Biochemist: The target is a YcxB-like protein domain-containing protein from Bacillaceae: MLCSHSYLKVDRRIEDNEQVYEENEQFIRMYHDRITTASDIFYLKDVLDITFKNMSGKKGFLYLHTTRGVYPYLTHEKPDRILQVYKEIKK

The starting nanobody is: QLQLVESGGGLVQAGGSLRLSCTASGSTEVMGWFRQGPGKEREFVASIFWDGSKQYYVDSVKGRFTISRDNAKNTLYLQMNSLKSEDTAVYYCAARPEGSVNRYFHWGKGTRVTVSS

Here is the predicted structure of the unmutated complex.
């Protein structure tokens, strides 16, 4: 594992005809050949870019731009390490 | 709810051009095009940042297709030039609403492109 960054995974359920939101801390983990999350494995050959959009304070969205689509991850800290490591690997 | 409407598909001879459009019912973060050819899985074609500053293409369309967007109209475009028979597919617009935490894309119904030899 080269680096990791925490994100808030938001899950939606319907219980007794009401929406229930669950929030759990999860991690984006970067390896030499892949990026893993709670729900997905992305091989680096299929990752086109990683970007961050600041929303408020240090909060924002990390986006994985992939050949399967673009995946958002809600973060509480700017993911500088992941962004830098990705640029170095993709040289 | 975000809705996406594609248009501009049709029948065209190889070497010809088409311009696809996709209008979103609201603001989006990232938009893109995917396609599904006969008997094939849906594949990535192109995507573009919310401000238009970066574009990404699958290798097979680089130099021939150009993605762009007009944020004032919530509209995504795909200019397809030098079309080949292998470009025959249903083309789908895909997007996320601005600020969404949902992992699922919103998809349009698709527009059919047929390239004849």
């Amino acid at each position: 594992m080269l680096c990791s960054h925490s994100y808030l995974k938001v899950d939606r359920r319907i219980e007794d005809n009401e929406q229930v939101y669950e929030e759990n801390e999860q991690f984006i983990r970067m390896y030499h050949d892949r990026i893993t999350t709670a729900s997905d494995i992305f091989y680096l050959k299929d990752v086109l870019d990683i970007t961050f959009k600041n929303m408020s304070g240090k909060k924002g969205f990390l986006y994985l731009h992939t050949t399967r689509g673009v995946y958002p991850y809600l973060t509480h800290e700017k993911p500088d390490r992941i962004l830098q490591v990705y640029k170095e690997i993709k040289k | 709810q975000l809705q996406l409407v594609e248009s501009g598909g049709g029948l065209v001879q190889a070497g010809g051009s088409l311009r696809l459009s996709c209008t979103a019912s609201g603001s989006t973060e990232v938009m893109g095009w995917f396609r599904q050819g006969p008997g094939k899985e849906r594949e990535f074609v192109a995507s573009i940042f919310w401000d238009g500053s970066k574009q990404y293409y699958v290798d097979s369309v680089k130099g021939r297709f150009t993605i762009s967007r007009d944020n004032a109209k919530n509209t995504l475009y795909l200019q397809m030039n030098s079309l080949k028979s292998e470009d025959t597919a249903v083309y789908y617009c895909a997007a996320r609403p601005e600020g969404s935490v949902n992992r699922y894309f919103h998809w349009g119904k698709g527009t059919r492109v047929t390239v004849s030899s």

Numbering sequentially along each chain, how does it sit?

Structural biologist: Mostly against the target's strands. Binder Tyr56 and Lys54 engage target Asp49, while binder Phe49 rests on target Thr51 and His65. Salt bridges also join binder Glu29 and Arg103 to target Lys53 and Asp40, respectively. All structures and binding effects here are computed, not measured.

Biochemist: Is binding lost with V101T?

Structural biologist: No, it's predicted to be preserved. Binder Val101 touches target Val10, Phe61 and Leu74. Threonine keeps only Phe61, so the other contacts seem dispensable.

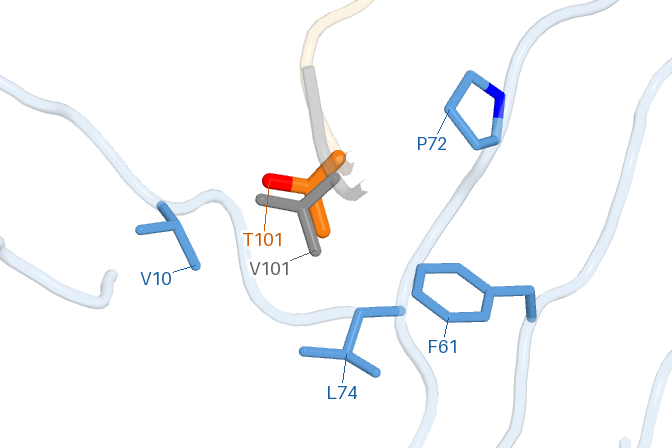
V101T, with the old side chain gray, the new one orange, and target Val10, Phe61, Pro72 and Leu74 blue. Only one of the repeated predictions is pictured each time, with dashes for its possible hydrogen bonds; the discussion ignores those that don't recur across predictions.

Biochemist: Is this binder improved by F105Y?

Structural biologist: It appears not; predicted binding holds level. Binder Phe105 lies against target Gly69 and Val70. Tyrosine stays on Gly69 and trades the Val70 packing for a hydrogen bond to its backbone.

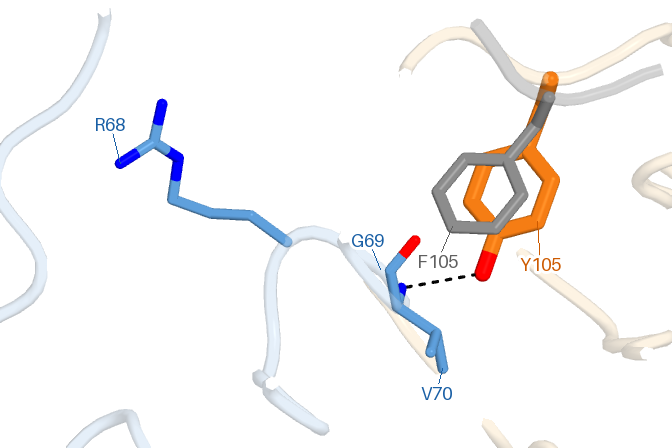
F105Y beside target Arg68, Gly69 and Val70.

Biochemist: Would R96Y make a stronger or weaker candidate?

Structural biologist: Neither; it models as equivalent. Like binder Arg96, tyrosine contacts target Pro72, but it lacks the hydrogen bond to target Val70's backbone. Binder Glu29 also loses its bond to target Tyr63. Neither bond seems essential here.

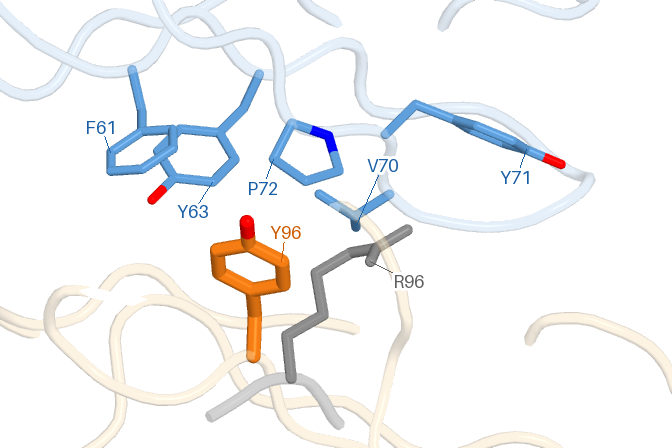
R96Y with target Tyr63, Val70 and Pro72.

Biochemist: Give me a call on F105A: keep, cut, or indifferent?

Structural biologist: Indifferent; computed binding is flat. Alanine removes the ring that meets target Gly69 and Val70, but this design can't be placed reliably, so the tolerance is unexplained.

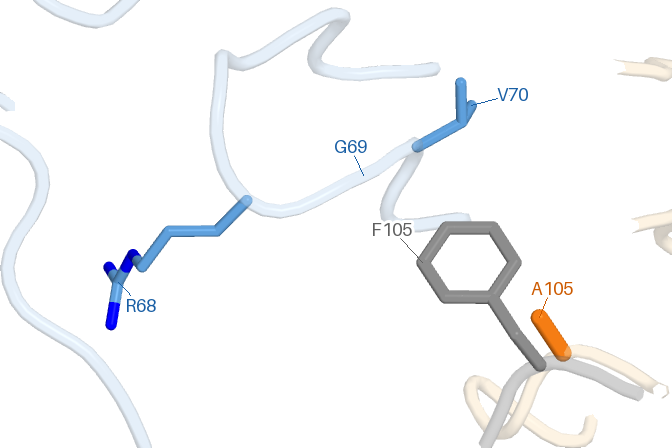
F105A near target Arg68, Gly69 and Val70.

Biochemist: Does Y56R leave binding intact?

Structural biologist: No, it's predicted to impair binding. Binder Tyr56 nestles against target Leu48 and Asp49 and hydrogen-bonds to the latter. Arginine could in principle pair with aspartate, but no dependable structure supports that.

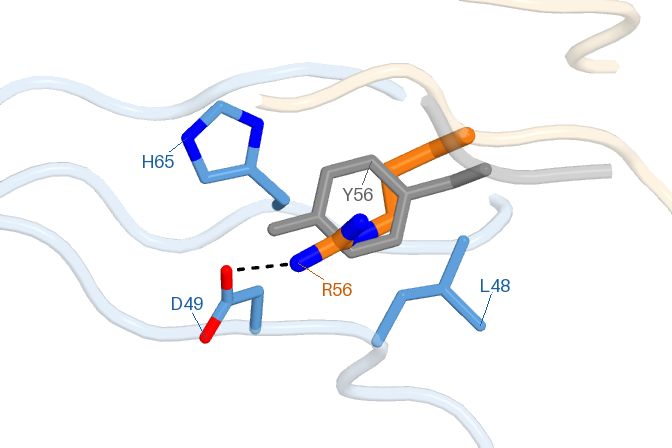
Y56R beside target Leu48, Asp49 and His65.

Biochemist: Is binding lost with G99Y?

Structural biologist: No, modelled binding is preserved. Binder Gly99 only grazes target Phe61, whereas tyrosine reaches target Lys53, Met55 and Phe61. The extra contact brings no evident benefit.

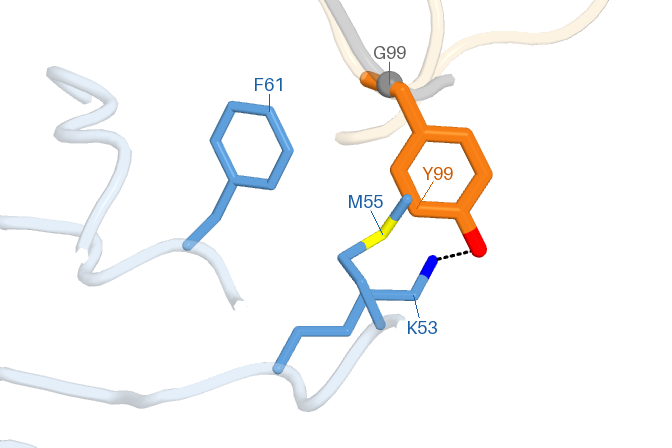
G99Y with target Lys53, Met55 and Phe61.

Biochemist: Is the binder improved by Y56F?

Structural biologist: It appears not; predicted binding worsens. Phenylalanine lacks tyrosine's hydroxyl, suggesting that the hydrogen bond to target Asp49 matters, though the new arrangement is uncertain.

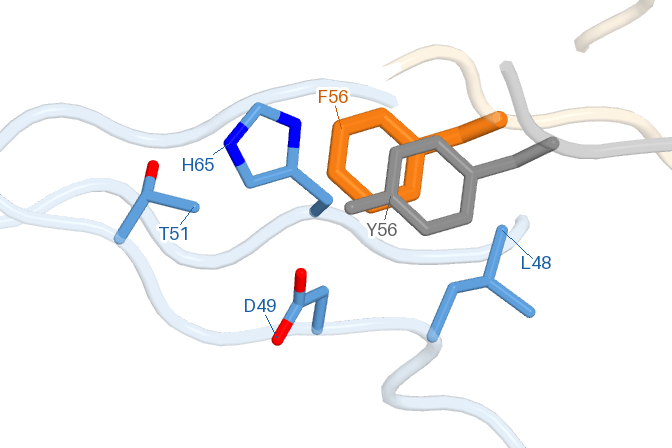
Y56F near target Leu48, Asp49, Thr51 and His65.

Biochemist: Would F105S be stronger or weaker?

Structural biologist: Weaker, by prediction. Serine gives up the ring on target Gly69 and Val70, and its own contacts are unclear. Since alanine is tolerated, the trouble may be a small side chain that is also polar.

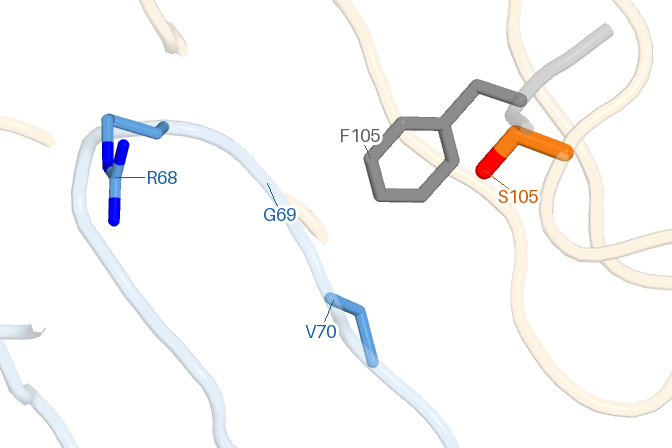
F105S with target Arg68, Gly69 and Val70.

Biochemist: Your call on S100M: keep, cut, or indifferent?

Structural biologist: Cut; computed binding worsens. Binder Ser100 just brushes target Phe61 and Pro72. Methionine might be too bulky for this loop, but there's no trustworthy structure to confirm it.

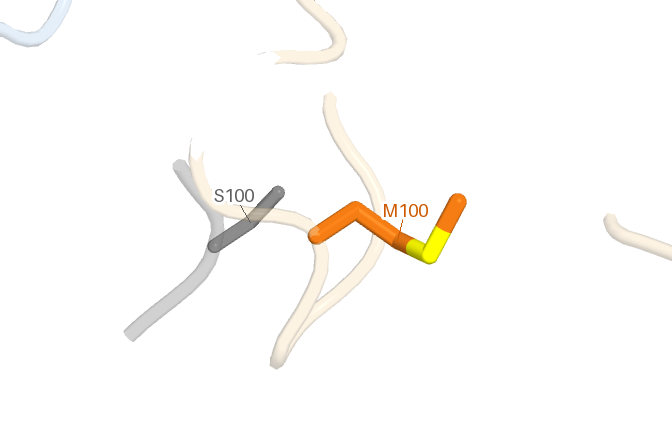
S100M, with no target residue close enough to draw.

Biochemist: Does Y56N leave binding intact?

Structural biologist: No, it impairs modelled binding. Asparagine can donate hydrogen bonds, but is probably too short to replace tyrosine against target Leu48 and Asp49. Its placement is unresolved.

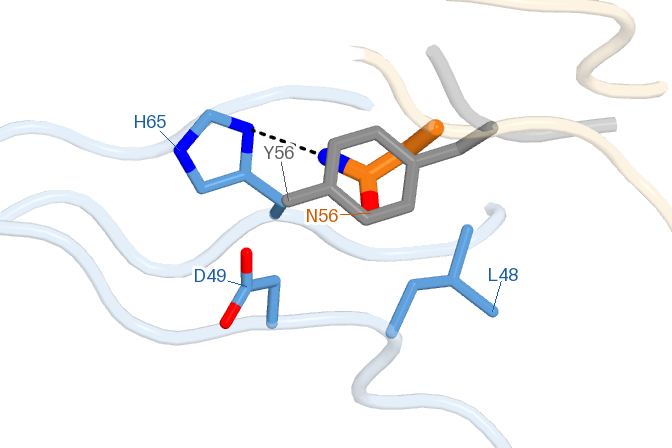
Y56N beside target Leu48, Asp49 and His65.

Biochemist: Is binding lost with Y56L?

Structural biologist: Yes, predicted binding declines, again with uncertain geometry. Leucine's side chain is hydrophobic and can't hydrogen-bond to target Asp49. Together, the replacements suggest this position needs both ring and hydroxyl. The starting design remains the parent sequence.

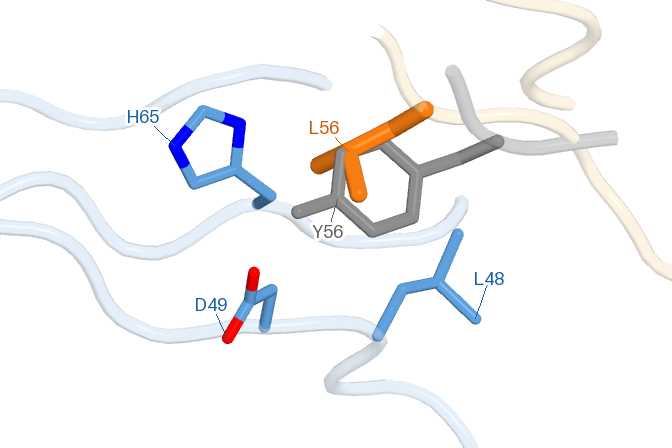
Y56L near target Leu48, Asp49 and His65.

Biochemist: Is the binder improved by R103P?

Structural biologist: It appears so, by a large predicted margin, and this becomes the parent sequence. Binder Arg103 touches target Ser39 and pairs with Asp40; proline instead sits on target Val10, and the nanobody shifts.

Binder Val30 gains target Tyr63, and binder Phe44 leaves target Leu48 for Arg68 and Gly69. Binder Phe34 loses target Arg68, and binder Glu29 loses its salt bridge. Proline restricts the backbone and may favor a better-fitting loop shape, though no single contact explains the gain.

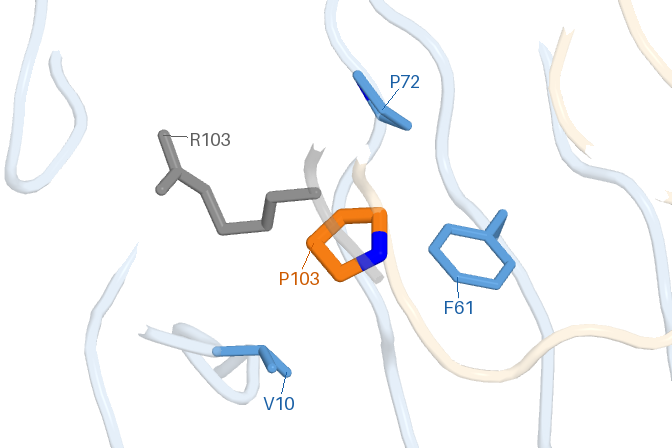
R103P, with the old binder laid onto the new pose, beside target Val10, Phe61 and Pro72.

Biochemist: Would adding N102V make a stronger or weaker candidate?

Structural biologist: Neither; it's predicted to be equivalent. Both side chains lean on target Tyr21, which seems indifferent to their polarity. The parent sequence keeps Asn102.

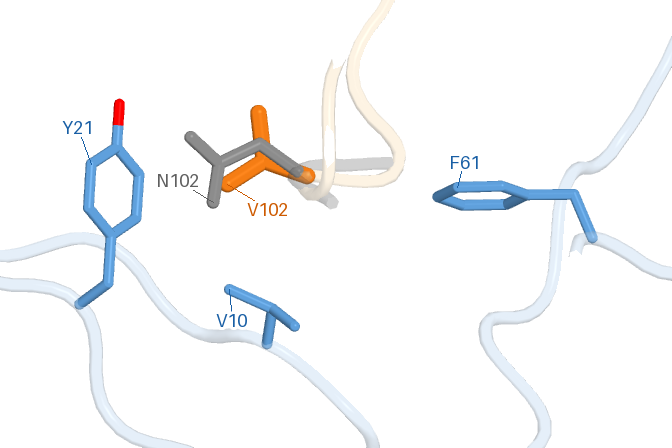
N102V with target Val10, Tyr21 and Phe61.

Biochemist: And Y56R on this parent sequence: keep, cut, or indifferent?

Structural biologist: Cut; computed binding worsens sharply. Binder Tyr56 now touches target His65 as well as Leu48 and Asp49, retaining its hydrogen bond. Arginine yields no reliable placement and presumably can't reproduce that fit.

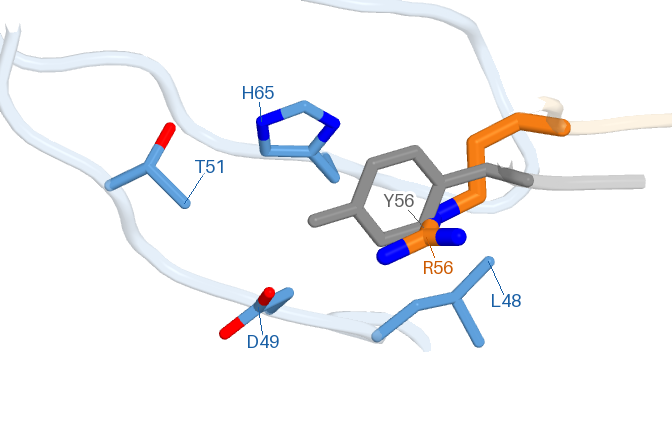
Y56R with target Leu48, Asp49, Thr51 and His65.

Biochemist: Does F49M leave binding intact?

Structural biologist: Yes, and it greatly improves predicted binding, so the change joins the parent sequence. Binder Phe49 contacts target Thr51 and His65; methionine keeps only Thr51. Meanwhile, binder Trp50 gains packing against target Phe52 and Tyr63, and binder Tyr104 loses packing against target Val10. The slimmer, flexible methionine may let the neighboring tryptophan settle better.

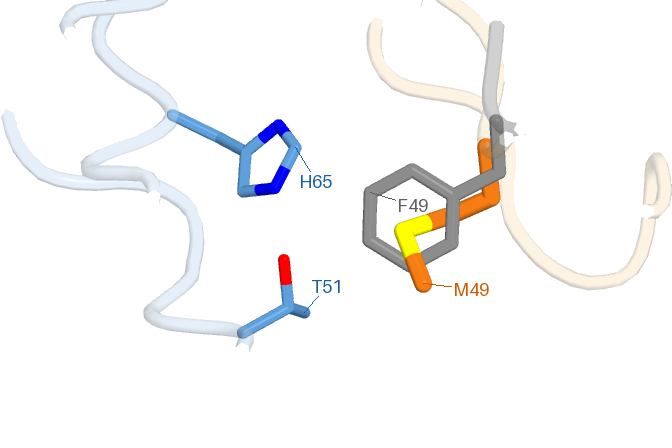
F49M beside target Thr51 and His65.

Biochemist: Is binding lost with R96I?

Structural biologist: Yes, modelled binding declines steeply. Binder Arg96 now lies against target Phe61 and Pro72 and hydrogen-bonds to Tyr63; isoleucine retains only Pro72. Binder Glu29 swaps its bond to target Tyr63 for a salt bridge with Lys53, and binder Trp50 loses target Phe52. Tyrosine's earlier tolerance may reflect its longer, polar-tipped side chain or the different pose.

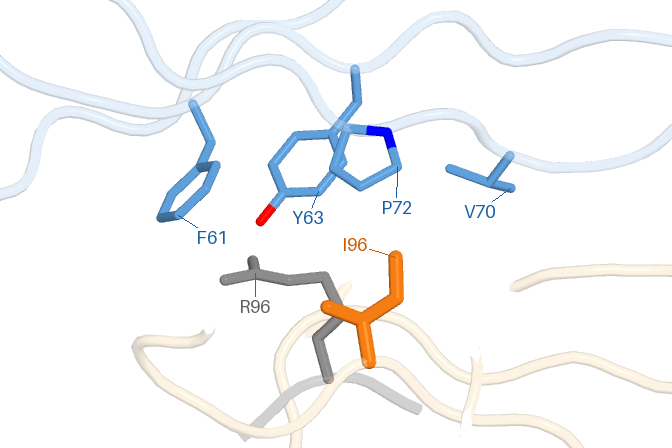
R96I near target Phe61, Tyr63, Val70 and Pro72.

Biochemist: Is the binder improved by F105N?

Structural biologist: It appears not; predicted binding is far worse. Binder Phe105 now covers target Val70 and Pro72, while asparagine makes no lasting contact. Binder Glu29 and Trp50 suffer the same losses as with R96I. As with serine, a small polar group probably suits this nonpolar patch poorly.

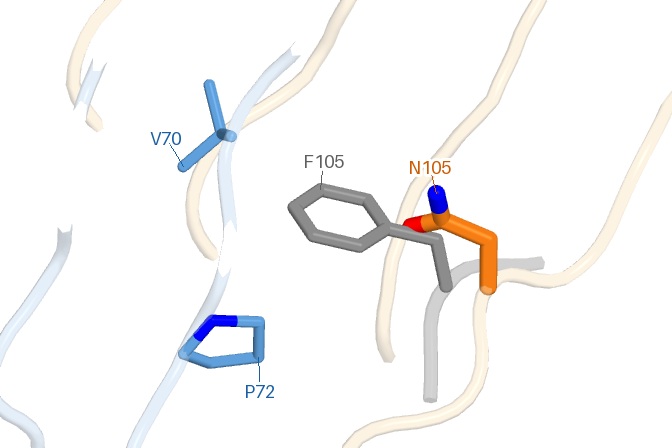
F105N beside target Val70 and Pro72.

Biochemist: Would V101T be stronger or weaker on the current parent sequence?

Structural biologist: Neither; it again models as equivalent, so valine stays. Both residues merely skim target Met55, Phe61 and Leu74. Binder Pro103 gains packing with target Pro72, and binder Tyr104 with target Val10 and Tyr21, without apparent benefit.

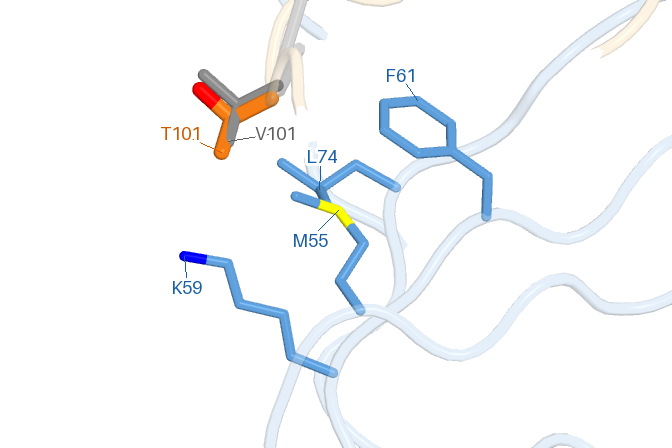
V101T with target Met55, Lys59, Phe61 and Leu74.

Biochemist: Which design is best overall?

Structural biologist: F49M/R103P, which has a confidently modelled interface and is predicted to bind far better than the start: QLQLVESGGGLVQAGGSLRLSCTASGSTEVMGWFRQGPGKEREFVASIMWDGSKQYYVDSVKGRFTISRDNAKNTLYLQMNSLKSEDTAVYYCAARPEGSVNPYFHWGKGTRVTVSS

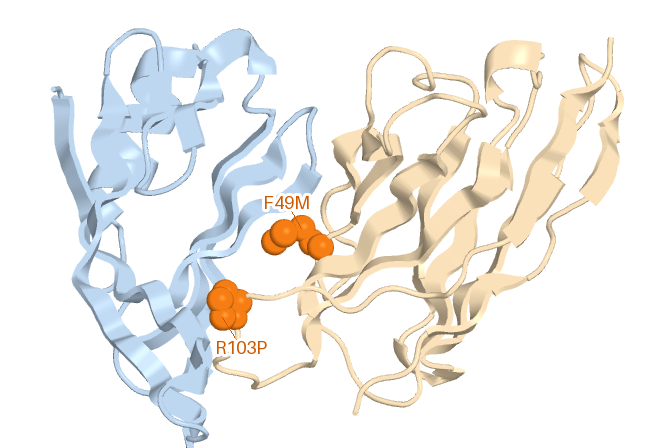
The final complex, target pale blue and binder pale orange, with the side chains changed by F49M/R103P as orange spheres.

Biochemist: So what does this target want from a binder?

Structural biologist: The predictions favor tyrosine at binder position 56, offering a ring and hydroxyl to the patch around target Asp49, which binder Lys54 also engages. In the final pose they favor a long hydrogen-bond donor, arginine, at 96 for target Tyr63, and hydrophobic phenylalanine at 105 over target Val70 and Pro72. The predicted gains come from proline at 103 and flexible methionine at 49, beside binder Trp50 on target Phe52, Lys53 and Tyr63.

Binder positions 99, 101 and 102 tolerate the changes tried but gain nothing. The predictions argue against replacing binder Tyr56, and against methionine at 100, isoleucine at 96 or small polar side chains at 105.